# Designing a nanobody against a glutaredoxin domain

The target is a glutaredoxin domain-containing protein from Chaetocerotophycidae. Its binding site spans helix, strand and loop, mixing acidic side chains with nonpolar patches.

Target sequence: MKYAAIATIAIASIAGAAAFTSGKQFSRQSVALNSSAADFVQAEIAANDVVVFSKSYCPFCKKTKDLFDDLKVTPTIYELNQMDDGADIQDALLELSGQKTVPNVYIKGEHIGGNDACQAAAKDGSLQSKLGL

Starting nanobody: QVQLQESGGGLVQPGGSLRLSCSASGSNFIVNTMGWYRQALGKQRELVANINTDGRTVYIDSVKGRFTISRDNAKNMVYLQMNSLKPEDTAVYFCNAAISLDIRTGIPQRYWGQGTQVTVSS

Modelled complex:
């Protein structure tokens, strides 16, 4: 699995304002860097058979998780609303896939889409075929 | 509460080797993906290598074949063996991990270590 094969609309937009008040513990680290979030997304997509980028309050995300549970598949799940760099990850997903919304689903490196795409693929059998079921 | 701690950085000549280590310590946590990022002076932090719980790895092209990431799940340790080091590898290296603090739900968040300096210079 190679990063060079991932087409790379290269992407870095930077939140540049570093806080100089070191030594304080604030809610989270300072502004996350887009290149770190983009790298994380691509690495997780490359390394895991099923990745669901999700928000914990999202009803369509729940439907997607239920679909995989019904298929006896356990995805790697990231709840972006619970991550300090969740917004940067979501921006990276938009750049990579063209999709900003959640759920955002990848299977074996391939962008599947959101809940509607997953449900449609399950209905016609192509989701099961991609999962090797 | 969980903390990540790196060690193993230092000064090395070109062509040399270093082994970085990172431990996750605390109580009541599960470590999912672990990885190494680096940040050279004036540059953005970038991925170096990532390793999931199953041992699958991802490397950036510039280090592939020279660096090896590995992990010890029993000790919650991740390692980066860095061989054939070049001046362009000079950076602060940060441990990063996706860690779940709720063992029942297992939903991870990302944590960072404080970084360890690697300097490749004669």
């Amino acid at each position: 699995m190679k990063y060079a094969a991932i087409a790379t609309i290269a992407i870095a937009s930077i939140a540049g304002a570093a806080a100089f008040t070191s030594g304080k513990q604030f809610s989270r680290q300072s502004v996350a860097l887009n290149s770190s979030a983009a790298d994380f997304v691509q690495a997780e997509i490359a390394a895991n058979d099923v990745v669901v980028f999700s928000k914990s309050y999202c009803p369509f995300c729940k439907k997607t998780k239920d679909l995989f549970d019904d298929l006896k598949v356990t995805p790697t799940i990231y709840e972006l609303n619970q991550m300090d760099d969740g917004a940067d990850i979501q921006d990276a997903l938009l750049e990579l896939s063209g999709q900003k919304t959640v759920p955002n689903v990848y299977i074996k490196g391939e962008h599947i889409g959101g809940n509607d795409a997953c449900q449609a693929a399950a209905k016609d059998g192509s989701l099961q075929s991609k999962l090797g079921l | 509460q969980v903390q990540l701690q790196e060690s193993g950085g230092g000064l090395v000549q070109p062509g040399g080797s270093l082994r970085l280590s990172c431990s996750a310590s605390g109580s009541n946590f599960i470590v999912n993906t672990m990885g190494w990022y680096r940040q050279a002076l004036g540059k953005q932090r970038e991925l170096v290598a990532n390793i999931n719980t199953d041992g699958r790895t991802v490397y950036i092209d510039s280090v592939k074949g020279r660096f090896t990431i590995s992990r010890d799940n029993a000790k919650n340790m991740v390692y980066l063996q860095m061989n054939s080091l070049k001046p362009e590898d000079t950076a602060v290296y940060f441990c990063n991990a996706a860690i779940s603090l709720d063992i029942r739900t297992g939903i991870p968040q990302r944590y960072w270590g404080q970084g360890t300096q690697v300097t490749v210079s004669s």

Numbering runs sequentially along each chain rather than by an antibody scheme. All structures and effects on binding are computed predictions, not measurements.

At the start, the binder's framework, CDR1 and CDR2 meet the largely helical target stretch from S36 to D49, while CDR3 covers target F40 and residues between Y78 and D85. Each candidate is made from the template, the best design so far, and compared with it.

1. Does T33→V in CDR1 disrupt association with the target? Yes, predicted association suffers greatly. The threonine rests against target E44 and hydrogen-bonds to it, whereas the valine variant has no reliable pose. Valine is similar in size but lacks the hydroxyl, so the lost bond is the likely cause.

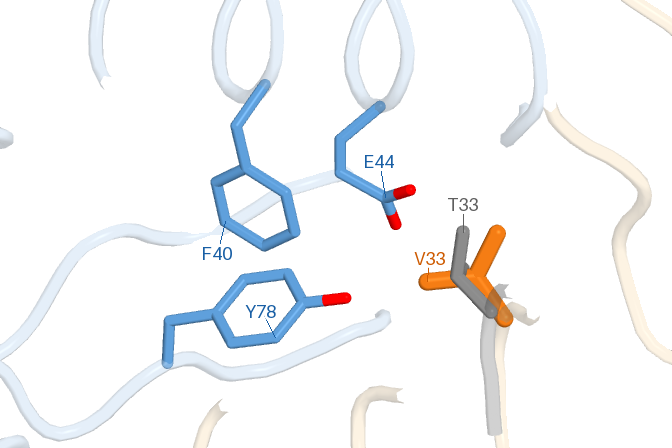
T33→V near target F40, E44 and Y78, with the old side chain gray, the new one orange and target residues blue. Here and below, any dashes link polar atoms that lie close in one sampled model; a bond that most other predictions lack is treated as absent in the text.

2. What does D54→E in CDR2 do to the strength of the complex? It is predicted to strengthen it. The binder repositions, but neither acid keeps steady contact with the target, so the contacts leave the gain unexplained. This candidate becomes the template.

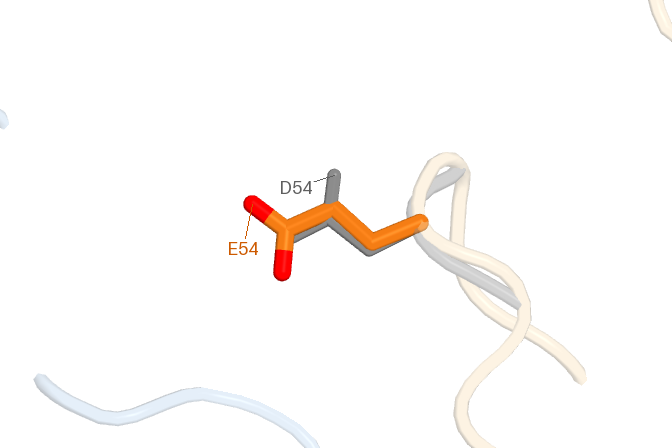
D54→E, with the old binder laid onto the new pose and no target residue close enough to draw.

3. Would L101→Q in CDR3 hurt the binder's grip? No, the modelled grip improves. Leucine has no steady contact, and glutamine only grazes target I77 and E79. As the pose shifts, binder N32 gains hydrogen bonds to target E44 and Y78, and binder A98 settles against that tyrosine, while binder N50, I107 and P108 lose packing. The benefit may therefore be indirect. Q101 is carried forward.

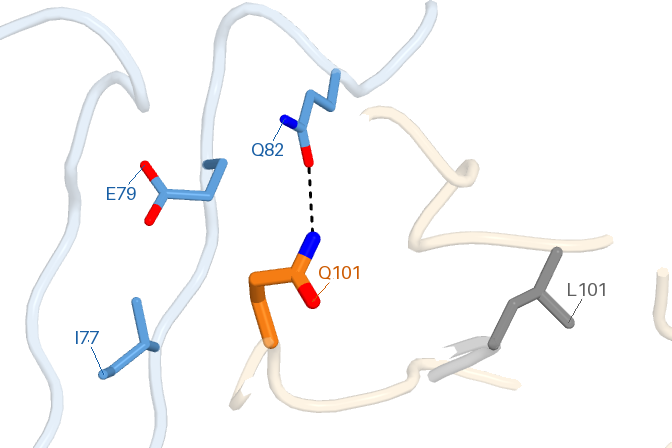
L101→Q beside target I77, E79 and Q82.

4. Statement: I99→V in CDR3 would impair recognition of the target. True? True, predicted recognition is severely impaired. Isoleucine brushes target I77 and Y78, while valine, one carbon smaller, brushes only Y78 in a shifted pose. Such light contacts hardly explain the loss, though isoleucine may support the loop's shape.

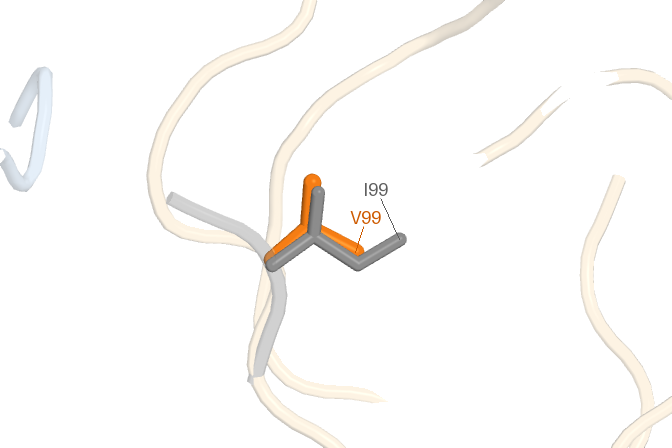
I99→V, with no target residue within drawing range.

5. If I99→V and G106→R were made in CDR3, would the binder be stronger or weaker? Much weaker, by prediction. In the template, I99 lightly meets target I77 and Y78, and G106 skims target Q82. The variant cannot be placed with confidence. I99→V is damaging alone, so arginine's share is unclear from this pair.

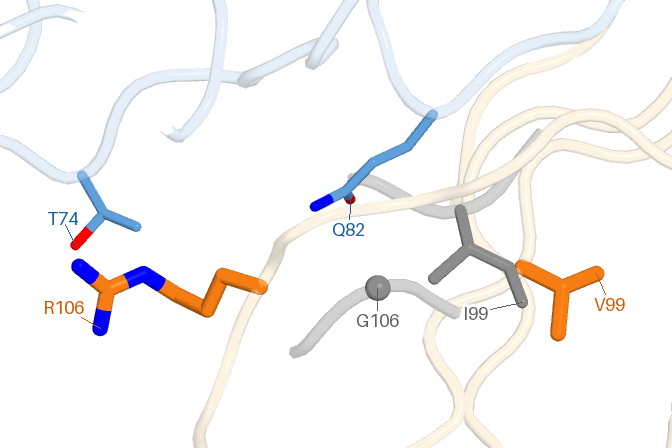
I99→V and G106→R laid onto the template's pose, near target T74 and Q82.

6. Tighter or looser binding after S100→A and G106→L in CDR3? Far looser binding is expected. Serine packs against target T76 and hydrogen-bonds to the target's I77 backbone, and glycine grazes target Q82. Neither new residue holds a contact. Binder P108 replaces A98 against target Y78, and binder Q109 loses its bonds to the target backbone at I77 and E79. Either the missing hydroxyl or the loss of glycine's flexibility could be responsible.

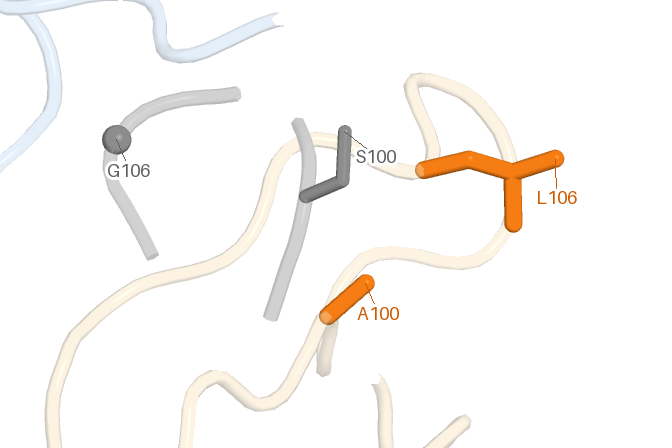
S100→A and G106→L, with no target residue near enough to show.

7. Do N52→S in CDR2 and S100→N in CDR3 disrupt association? Yes, computed association is badly disrupted. Binder N52 hydrogen-bonds to target N48 and the A47 backbone, and binder S100 engages target T76 and I77. No dependable pose survives the replacements. Both remain polar, which suggests that reach and geometry matter, but neither can be blamed individually.

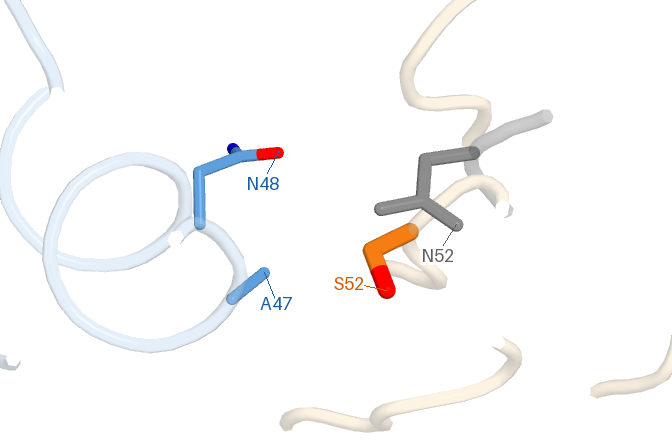
N52→S beside target A47 and N48.

8. What does G106→R alone do to the strength of the complex? It weakens the modelled complex. Glycine's faint contact with target Q82 disappears, and arginine finds no steady partner. Binder N32 and A98 lose the contacts gained in candidate 3, while the earlier packing returns. Glycine may permit a loop shape that larger residues disfavor.

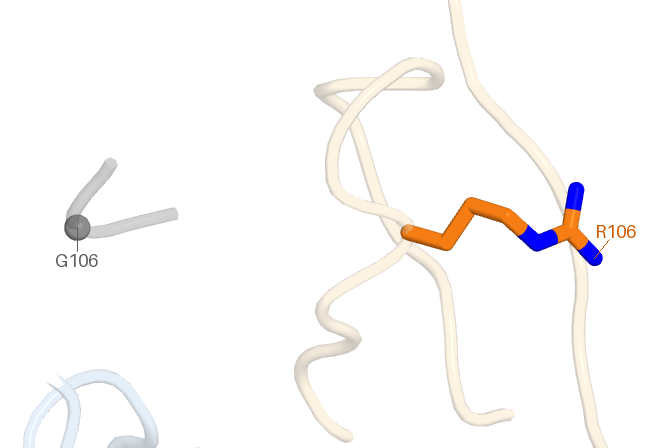
G106→R, with no target residue close enough to draw.

9. Would R56→K in CDR2 with I107→N in CDR3 hurt the grip? Yes, predicted binding weakens. Lysine keeps the salt bridge to target D49 but loses arginine's packing and backbone hydrogen bond at target A47. Asparagine lies against target E79 and Q82 and bonds to the latter, which isoleucine only brushes. Elsewhere, binder T33 and N50 gain contacts, while binder N32 and Q44 lose hydrogen bonds. Charge alone may not suffice at position 56, although the pair cannot establish that.

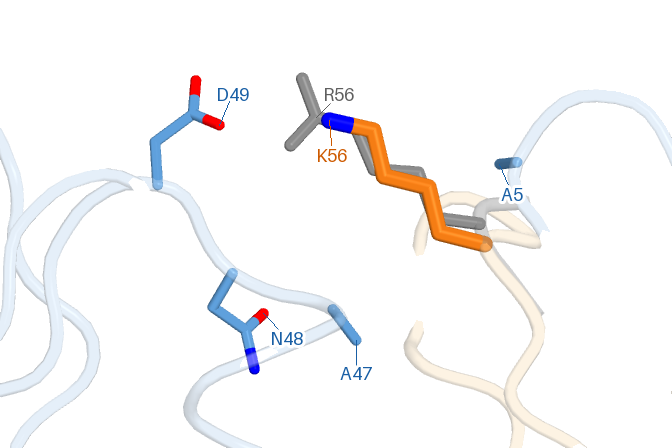
R56→K with target A5, A47, N48 and D49.

10. Statement: R110→N in CDR3 would impair recognition. True? True, and the predicted loss is large. Arginine lies against target F40 and M83 and forms a salt bridge with target D85, while asparagine yields no trustworthy pose. A short, neutral side chain probably fills neither role.

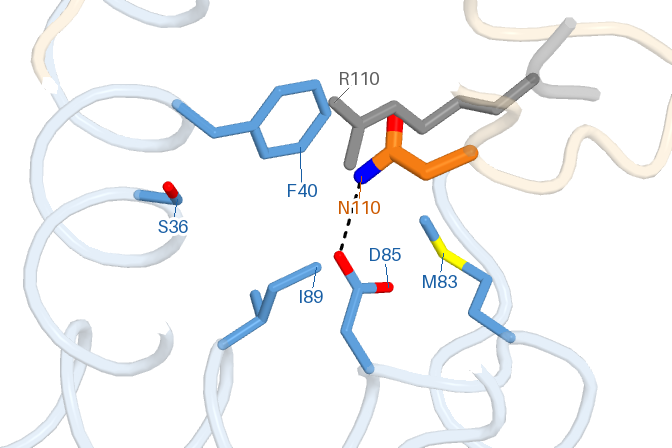
R110→N among target S36, F40, M83, D85 and I89.

11. If R110→Y were made, would you call the binder stronger or weaker? Far weaker in the prediction, again without a reliable pose. Tyrosine could in principle pack against target F40 and M83, but it cannot replace the salt bridge to D85. Both replacements suggest that this spot needs length and positive charge together.

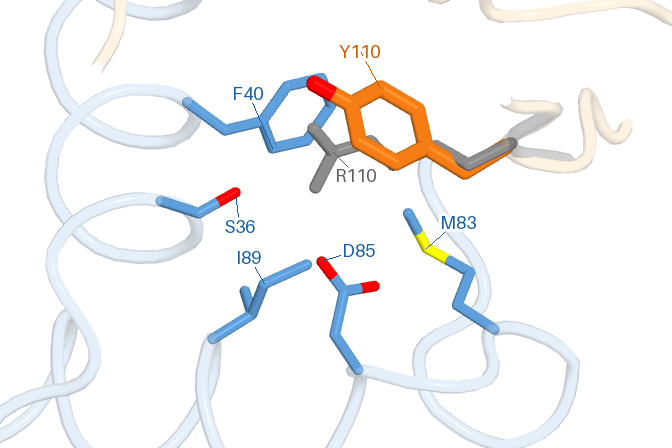
R110→Y laid onto the template's pose, among target S36, F40, M83, D85 and I89.

12. Tighter or looser after T57→P in CDR2 and T105→R in CDR3? Tighter, as modelled. Neither threonine has a steady contact. Proline just reaches target S22, while arginine rests on target K65 and forms a salt bridge with D69. Binder I107 gains a backbone bond to target I77, and binder N50 and V58 gain packing, while binder N32 loses its hydrogen bonds and R56 some packing. The salt bridge is a plausible contributor, but neither replacement is tested alone. Both enter the template.

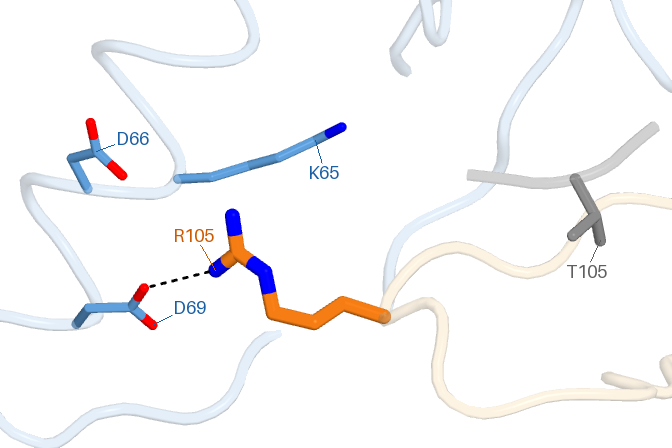
T105→R beside target K65, D66 and D69.

13. Does P108→S in CDR3 disrupt association? No, predicted association is about the same. Both residues sit against target Q82, so the proline ring appears dispensable. The template keeps P108.

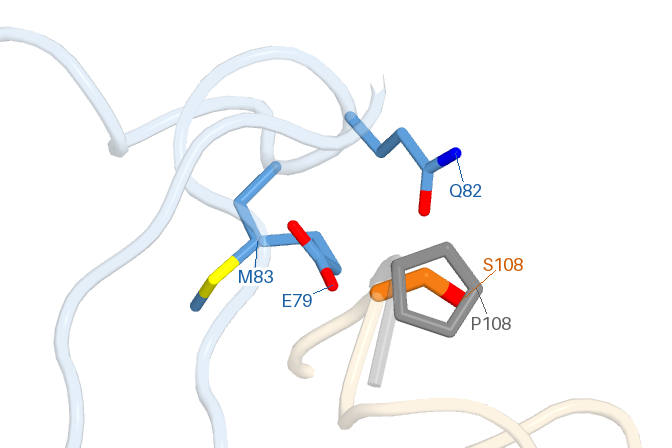
P108→S near target E79, Q82 and M83.

14. What does V58→L in CDR2 do to the strength of the complex? It sharply reduces the computed strength. Valine fits against target A43 and A47, whereas leucine leaves the pose uncertain. These small alanines allow a close approach to the helix, which a longer side chain probably obstructs.

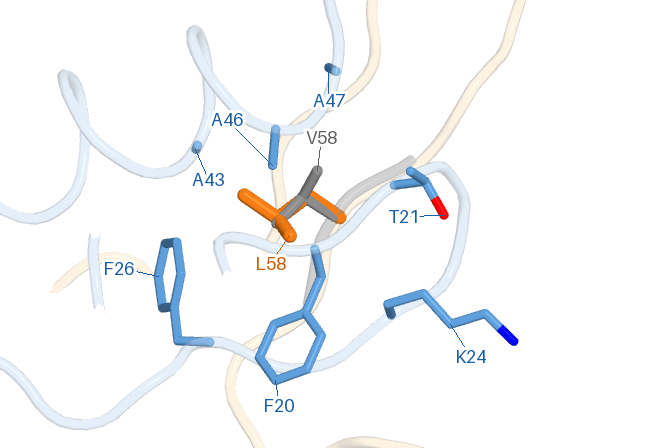
V58→L laid onto the template's pose, with target residues including A43, A46 and A47.

15. Would A98→V in CDR3 hurt the grip? Yes, weaker binding is expected. Alanine contacts target Y78, and valine reaches target F40 as well. The shifted binder gains contacts with target Q82 and M83, but its I107 loses hold of target I77 and Y78, and its Q44 loses a bond to target S35. The added bulk seems to displace more useful interactions.

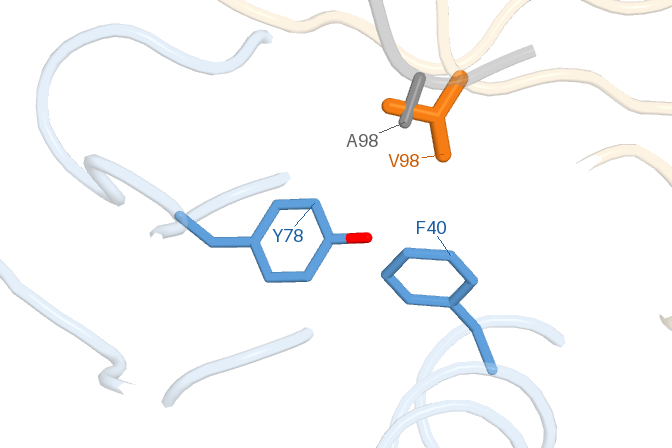
A98→V beside target F40 and Y78.

The best design is candidate 12, which carries D54→E, T57→P, L101→Q and T105→R. It has a confidently modelled interface and is predicted to bind far better than the starting nanobody.

Final sequence: QVQLQESGGGLVQPGGSLRLSCSASGSNFIVNTMGWYRQALGKQRELVANINTEGRPVYIDSVKGRFTISRDNAKNMVYLQMNSLKPEDTAVYFCNAAISQDIRRGIPQRYWGQGTQVTVSS

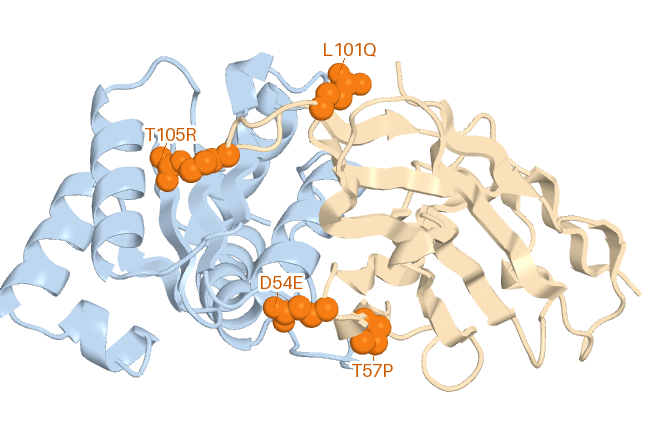
The final complex, with the target pale blue, the binder pale orange and side chains that differ from the start as orange spheres.

The predictions favor a binder that meets this target's acids with suitable partners: a hydroxyl at position 33 for target E44, and arginine at 110 for target D85 and the F40/M83 patch. Paired replacements give less certain support to arginine at 56 for target D49, arginine at 105 for target D69, and asparagine at 52 for target A47 and N48. The nonpolar contacts favor compact residues, with binder V58 on the helix alanines and A98 on target Y78, while the backbone of binder I107 pairs with the target strand.

Binder E54, I99, Q101 and G106 are also preferred despite little direct contact. The changes to avoid, by these predictions, are adding bulk at 58, 98 or 106, shortening 99, and removing the hydroxyl at 33 or the long, charged side chain at 110.